The target was a Fur family transcriptional regulator: MKHNDDLVLDIIKNNTKSLTAYEILSKVQKLKKIQPMSVYRSLKNLQTQGKIHKSNQNKSFLLCNEGDHEHDHNPILVICKDCGKTEELEVNTFSKLLSNLKTKANFQFQNFQMEVSSTCKGCN

The starting binder was a nanobody, numbered sequentially along its chain: QLQLVESGGGLVQAGGSLRLSCTASGSTGPAGWFRQGPGKEREFVAVISTSGDTTYYADSVKGRFTISRDNAKNTLYLQMNSLKSEDTAVYYCAAYTRGGQWRLVWGKGTRVTVSS

Backbone model:
Amino acid sequence: MKHNDDLVLDIIKNNTKSLTAYEILSKVQKLKKIQPMSVYRSLKNLQTQGKIHKSNQNKSFLLCNEGDHEHDHNPILVICKDCGKTEELEVNTFSKLLSNLKTKANFQFQNFQMEVSSTCKGCN
Amino acid sequence: QLQLVESGGGLVQAGGSLRLSCTASGSTGPAGWFRQGPGKEREFVAVISTSGDTTYYADSVKGRFTISRDNAKNTLYLQMNSLKSEDTAVYYCAAYTRGGQWRLVWGKGTRVTVSS
């Protein structure tokens, strides 16, 4: 197990908001000497393993709510436009709607990521 | 506020062992041990994940030092074996706070002197 991957994941787990790659690098570098490419590689590994999600809107990373990644990695992310707080939505009800849409498409759905811009309750 | 207190430093002969402890006033995230020798900059010694399952060491101490933690006691440890004169330093623990404001908090340090 790569210890850099575990340390990067540990930092993401212990933060209350999503972090950019630069913020993660800065926090890791306060604990140990590390090259930026090693952190970026760890982020890529963790995404591939399904342990974290990246928001494309604000280029930040957050822990996957489910923690288990044998299955689809179809996150729905909500991003506060005011403070940048990012959460993964619980999708039980939306999963039923999505399954219905998959049967109507002429495409075999693989994976998707949805990002919703909003205002969090703390900023409202 | 999170406070860290180191203990266990002292005078030891080369080849000997010491165990340092760092007691936190509350739970912490990732943590580590650092040291500053006479006339030198502070350097990292060892780092440990929040759970304690993942560790990383400076090359100069690998195989001789072991970092660990007991989260039930909010305590971080450094077992130092096969001590050398170049290990003489003030040893500091540092840990990230959990939740809220994410910052690295430092202890006041404990002195380790290795005589030949």

All structures and effects of sequence changes were predicted by computer, and none was measured.

The first mutant carried Gly100Pro, and its predicted affinity was essentially unchanged from the start. The binder's glycine had only grazed target Thr16, and the proline made no consistent contact. Proline restricts the backbone far more than glycine does, but this loop position apparently accepted either. The starting design was kept.

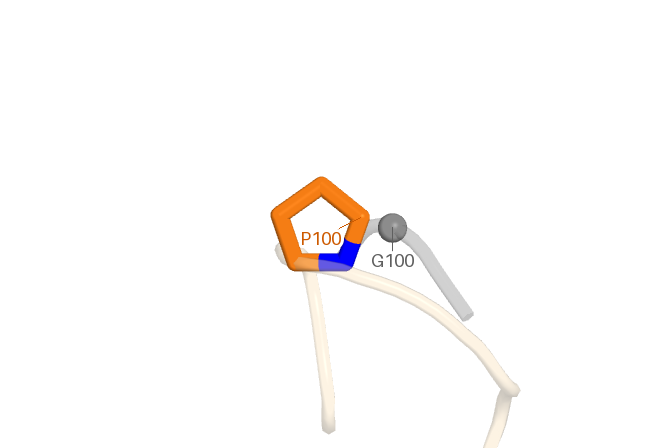
Gly100Pro, with no target residue near enough to draw; close-ups show old side chains in gray, new ones in orange and target residues in blue. These views use one predicted model apiece and draw its polar contacts as dashes; a bond that most other predictions lack is treated as absent in the text.

Val47Tyr + Gly99Ala came next, and predicted affinity was lower. Binder Val47 had rested against the target's helical residues Leu7 and Leu31, while Gly99 had brushed target Asn14 and Thr16. The mutant could not be placed reliably on the target. Tyrosine may have crowded the leucines, or alanine may have restricted the loop, but the pair did not separate these possibilities.

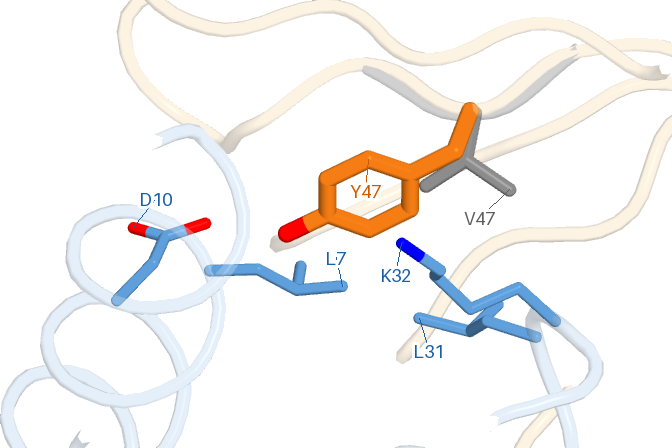
Val47Tyr overlaid on the earlier pose, with target Leu7, Asp10, Leu31 and Lys32.

Tyr96Arg lowered predicted affinity. The binder's tyrosine had lain against target Lys27 and Leu31 and made a hydrogen bond to the backbone of Lys27. No dependable binding geometry emerged with arginine. A flexible, charged side chain was probably a poor substitute for a ring that could cover nonpolar surface while holding a hydroxyl in place.

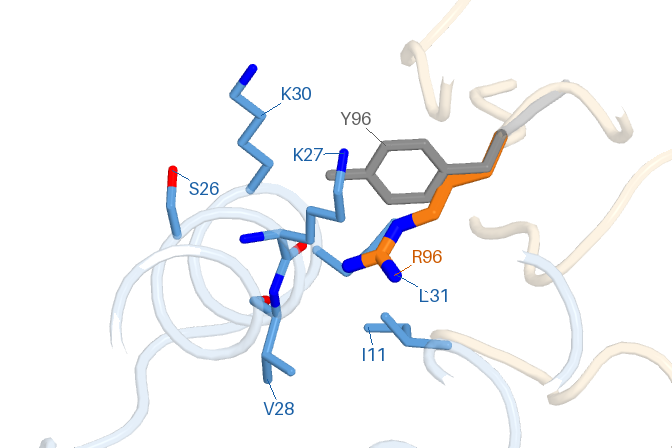
Tyr96Arg superimposed on the earlier pose, near target Ile11, Lys27, Lys30 and Leu31.

With Tyr96Asp + Gly100Leu, predicted affinity was lower than at the start, and the arrangement of the complex was uncertain. Aspartate is short and charged, and seemed unlikely to replace the tyrosine's packing against target Lys27 and Leu31. However, leucine also added bulk near target Thr16, so either change could have contributed.

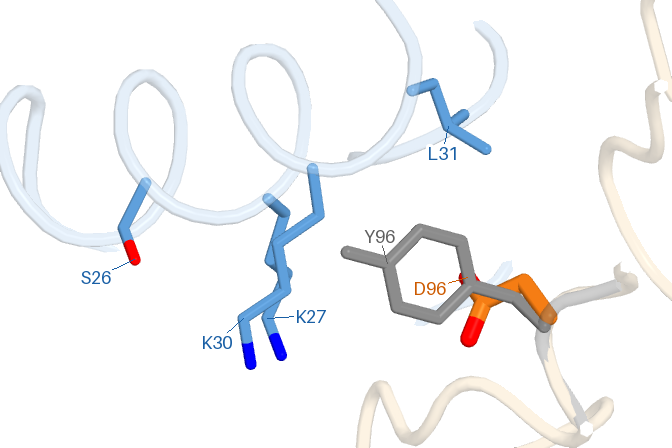
Tyr96Asp laid over the earlier pose, beside target Ser26, Lys27, Lys30 and Leu31.

The single change Tyr56Arg gave lower predicted affinity. This binder tyrosine had leaned on target His3 and Lys32. Arginine may have brought an unwelcome positive charge near the lysine, although the mutant's placement was too uncertain to reveal its contacts.

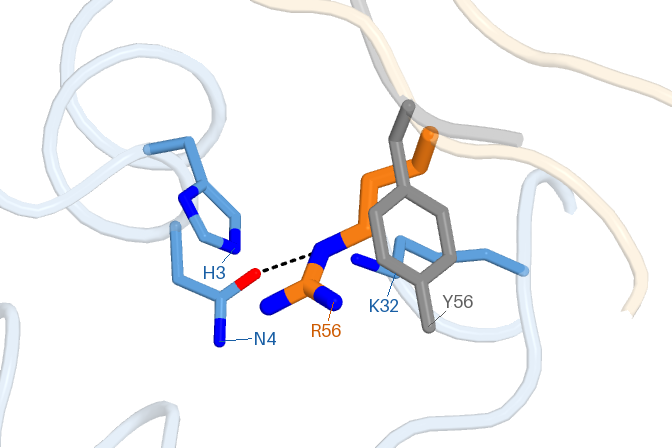
Tyr56Arg with target His3, Asn4 and Lys32.

For Val47Ala + Tyr56Thr, predicted affinity came out lower. Both changes shortened binder side chains, one that had met target Leu7 and Leu31 and another that had met target His3 and Lys32. Lost packing was a plausible cause, but there was no trustworthy complex to confirm it or to show which change mattered.

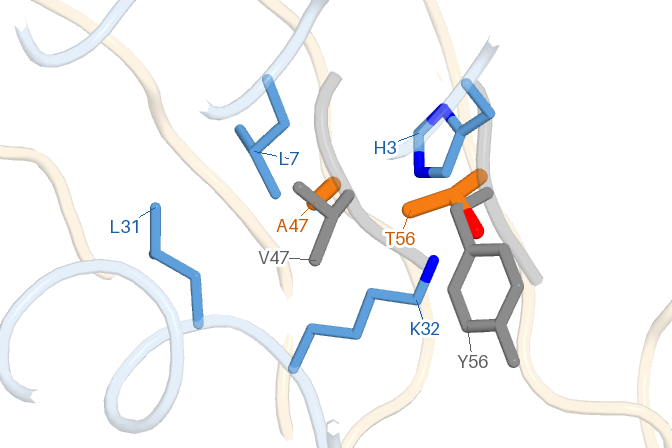
Val47Ala + Tyr56Thr among target His3, Leu7, Leu31 and Lys32.

The Tyr96His mutant had lower predicted affinity than the starting design, which remained the best design so far. Histidine kept an aromatic ring and the ability to form hydrogen bonds, yet gave no well-defined binding mode. Being smaller and more polar than tyrosine, it may have been unable to cover target Leu31 while also reaching the backbone of target Lys27.

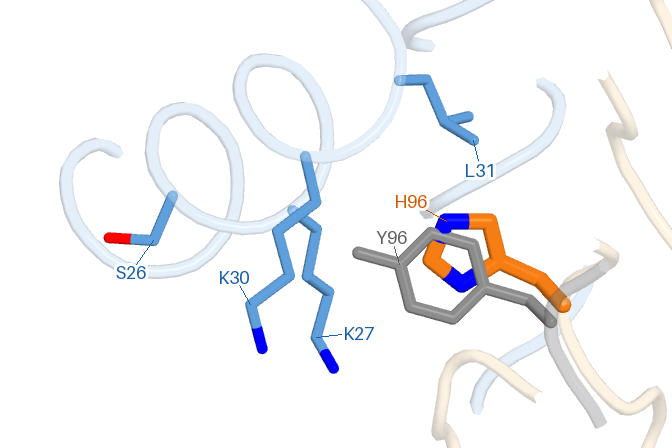
Tyr96His beside target Ser26, Lys27, Lys30 and Leu31.

Next came Trp102Leu, and predicted affinity was much higher. The binder's tryptophan had contacted target Ile11, Asn14, Asn15 and Lys27, with a hydrogen bond to the backbone of Asn14. Leucine gave up that bond but touched the same residues, and its own backbone now bonded to target Asn15 and Lys27.

The effects spread further. Binder Tyr96 gained packing against target Ile11, and binder Gly99 and Gly100 formed backbone-to-backbone hydrogen bonds with target Asn14 and Thr16, respectively. The likely explanation was that removing the bulky indole let the whole loop settle against the target. This mutant became the best design so far.

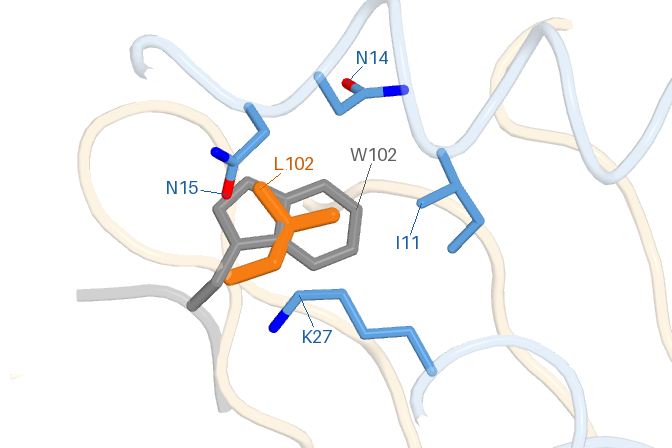
Trp102Leu with target Ile11, Asn14, Asn15 and Lys27.

On that background, Gly100Pro + Gln101Asp gave higher predicted affinity. Binder Gln101 had only skimmed target Asn15, Lys17 and Lys27, whereas the negatively charged aspartate formed a salt bridge with Lys27. Proline has no backbone amide hydrogen to donate, and the loop's bonding shifted: binder position 100 exchanged target Thr16 for Asn15, while binder Gly99 picked up the backbone of Thr16.

The salt bridge was an appealing explanation, since proline alone had been neutral earlier, but that comparison had still included binder Trp102. Neither change could take sole credit, and both were carried forward in the best design so far.

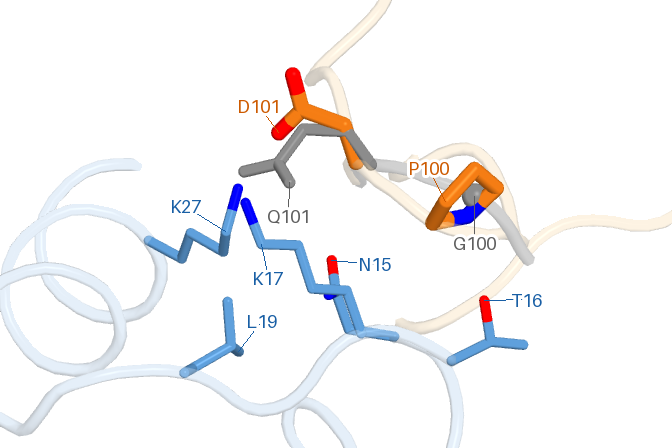
Gly100Pro + Gln101Asp near target Asn15, Thr16, Lys17 and Lys27.

Predicted affinity was far lower with Pro30His + Gly99Val. Binder Pro30 had sat against target Leu7 and Asp10, and the backbone of binder Gly99 had paired with those of target Asn14 and Thr16. The mutant had no reliable placement. Branched valine might have disfavored a loop shape open to glycine, or histidine might have fitted poorly against the target helix.

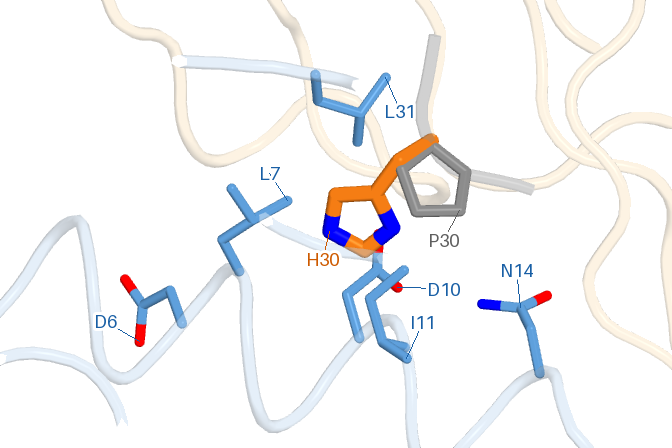
Pro30His overlaid on the earlier pose, near target Leu7, Asp10, Asn14 and Leu31.

Leu104Gln left predicted affinity about where it was. Glutamine preserved the leucine's packing against target Lys30 and added a hydrogen bond to its backbone, while binder Pro30 shifted from target Leu7 to Leu31. A polar group must give up water to form such a bond, which may have cancelled the benefit. Leucine was retained.

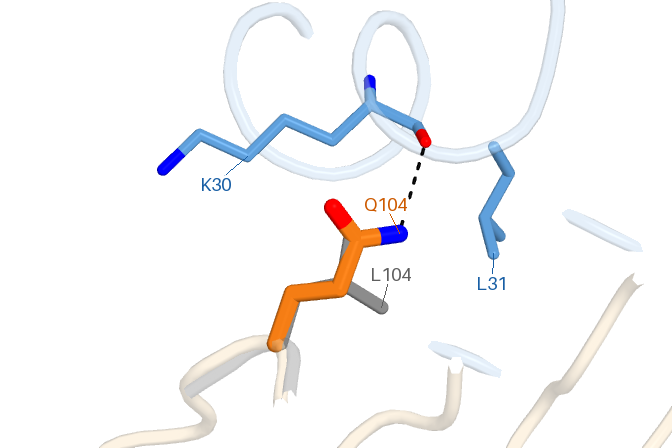
Leu104Gln beside target Lys30 and Leu31.

The pair Gly29Asn + Thr50Ser made predicted affinity much lower. Asparagine pressed against target Asn14, which glycine had scarcely reached. Serine kept the bond to Asn14 and the backbone bond to target Asp10, but lost threonine's side-chain bond to that aspartate.

Farther away, binder Gly99 lost its backbone bond to target Asn14, and binder Pro100 and Leu102 lost theirs to target Asn15. This loosening of the loop may have explained the size of the drop, though it could not be assigned to either change.

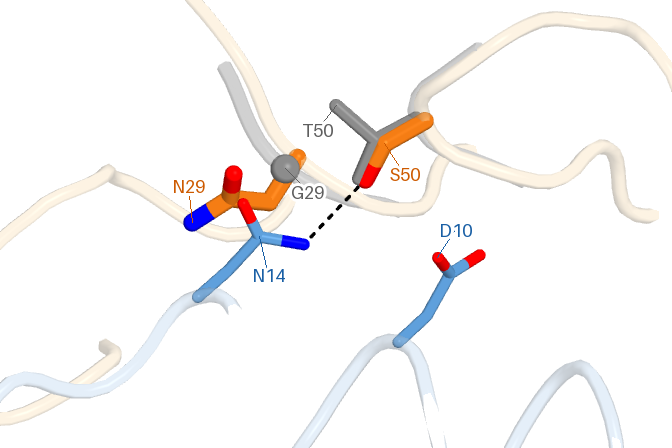
Gly29Asn + Thr50Ser with target Asp10 and Asn14.

Tyr56Thr on its own made little difference to predicted affinity and was not kept. Threonine only brushed target His3 and Lys32, where the tyrosine had packed, so the ring appeared dispensable in this design. That cast suspicion on Val47Ala in the earlier pair, although the intervening loop changes might also have made the binder more tolerant.

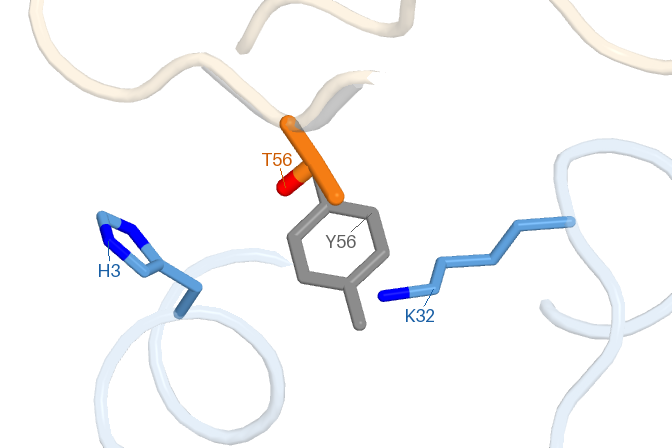
Tyr56Thr near target His3 and Lys32.

With Leu102Gly, predicted affinity stayed about level. The side-chain packing against target Asn14, Asn15 and Lys27 disappeared, but the binder's backbone bonds to Asn15 and Lys27 survived. Among other shifts, binder Tyr56 gained bonds to the backbone of target His3 and Leu7, and binder Thr50 lost its bond to target Asn14. The result suggested that the earlier gain owed more to removing tryptophan than to adding leucine. The best design so far kept its leucine.

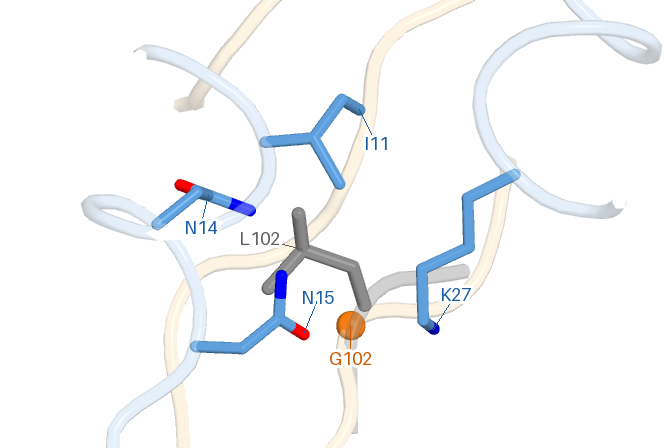
Leu102Gly with target Ile11, Asn14, Asn15 and Lys27.

Thr50Gln + Arg98Tyr roughly matched the best design so far in predicted affinity. Glutamine retained the backbone bond to target Asp10 and the bond to target Asn14, with packing in place of the side-chain bond to Asp10. Tyrosine traded the arginine's hydrogen bond to Asn14 for packing against target Asn14 and Thr16. These exchanges, along with shifts at binder Pro30 and Tyr56, seemed to balance, and neither change was adopted.

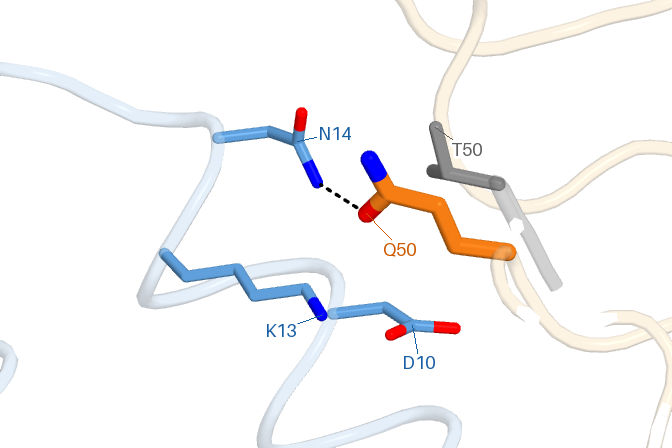
Thr50Gln beside target Asp10, Lys13 and Asn14.

Tyr96Arg was then made in the best design so far, and predicted affinity was far lower. Here the tyrosine had contacted target Ile11 as well as Lys27 and Leu31, while still bonding to the Lys27 backbone. Arginine again yielded no convincing complex. The loop's added contacts apparently could not compensate for losing this aromatic anchor.

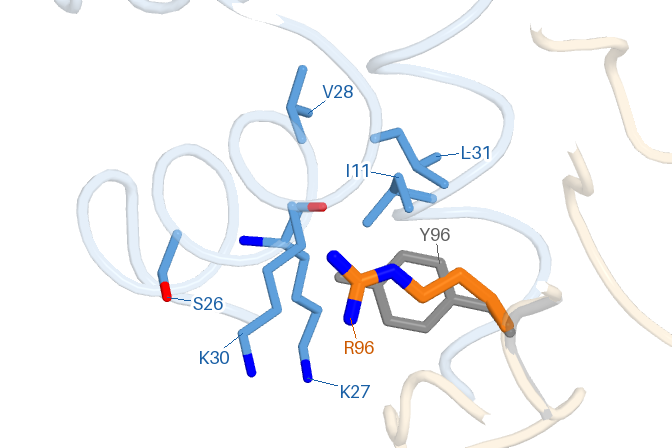
Tyr96Arg laid over the earlier pose, among target Ile11, Lys27, Val28 and Leu31.

After Thr50Arg, predicted affinity was much the same. Arginine formed no salt bridge with target Asp10, and threonine's side-chain bonds to target Asp10 and Asn14 were lost. The backbone bond to Asp10 remained, and binder Ser49 and Pro30 gained packing against those two residues, respectively. Threonine stayed in the design, but its side-chain bonds appeared to be replaceable.

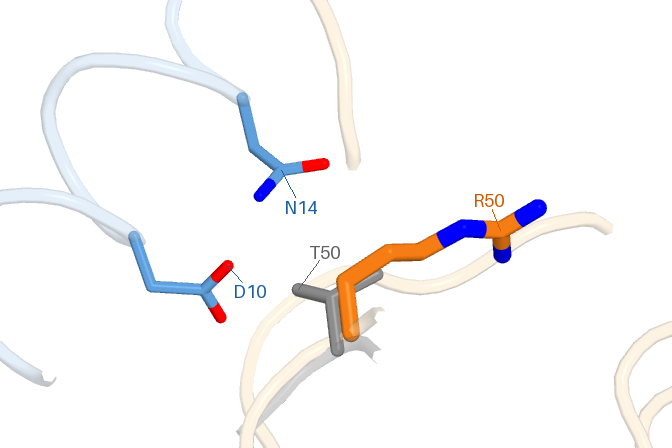
Thr50Arg with target Asp10 and Asn14.

Thr55Leu had no appreciable effect on predicted affinity. Neither side chain held a consistent contact with the target, so the extra hydrophobic surface presumably had nothing to rest against. The change was not carried forward.

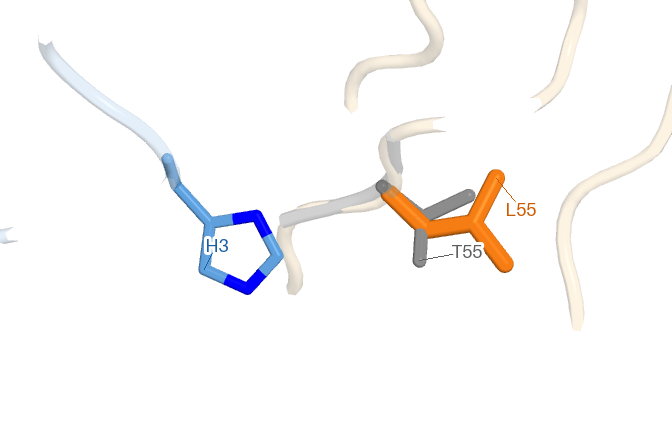
Thr55Leu near target His3.

Val47Tyr, this time alone, led to lower predicted affinity. Valine had touched target Leu31, and tyrosine reached target Leu7 as well, but binder Phe44 lost its contact with target Lys32. The larger ring may have gained its own contact by displacing a neighbor, and valine was kept.

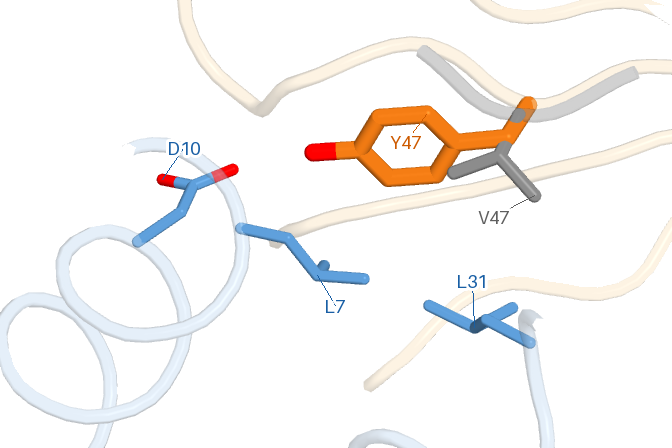
Val47Tyr among target Leu7, Asp10 and Leu31.

The best design overall carried Gly100Pro + Gln101Asp + Trp102Leu. Its predicted affinity was much higher than that of the start, and its interface was modelled with moderate confidence.

Its sequence was: QLQLVESGGGLVQAGGSLRLSCTASGSTGPAGWFRQGPGKEREFVAVISTSGDTTYYADSVKGRFTISRDNAKNTLYLQMNSLKSEDTAVYYCAAYTRGPDLRLVWGKGTRVTVSS

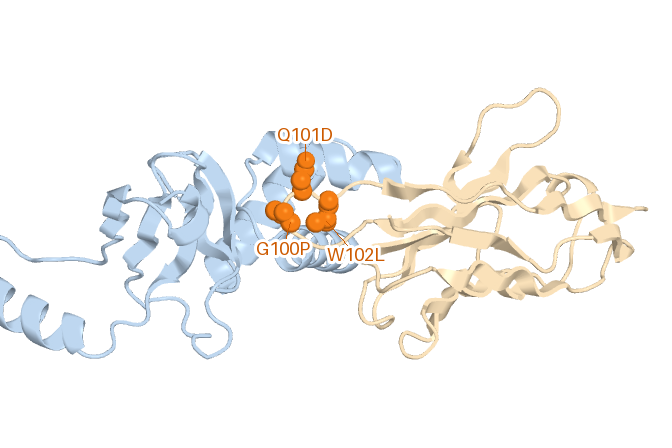
The whole final complex, with the target in pale blue, the binder in pale orange and side chains that differ from the start as orange spheres.

Taken together, the predictions favored a binder that covered the target's helical surface around Leu7, Ile11 and Leu31 and laid a loop along target Asn14 to Thr16. On the helical surface, they favored tyrosine at binder position 96 over arginine or histidine, and compact valine at position 47 over tyrosine. In the loop, they favored leucine or glycine at position 102, where backbone hydrogen bonds seemed to matter more than bulk, together with proline at 100 and an aspartate at 101 facing target Lys27.

Binder positions 50, 55, 56, 98 and 104 tolerated some variation, with the backbone at 50 consistently bonding to target Asp10. The predictions argued against tryptophan at 102 and arginine at 56. Keeping binder Gly29, Pro30 and Gly99 also looked prudent, since every mutant that replaced them had lower predicted affinity, although none of them was changed alone.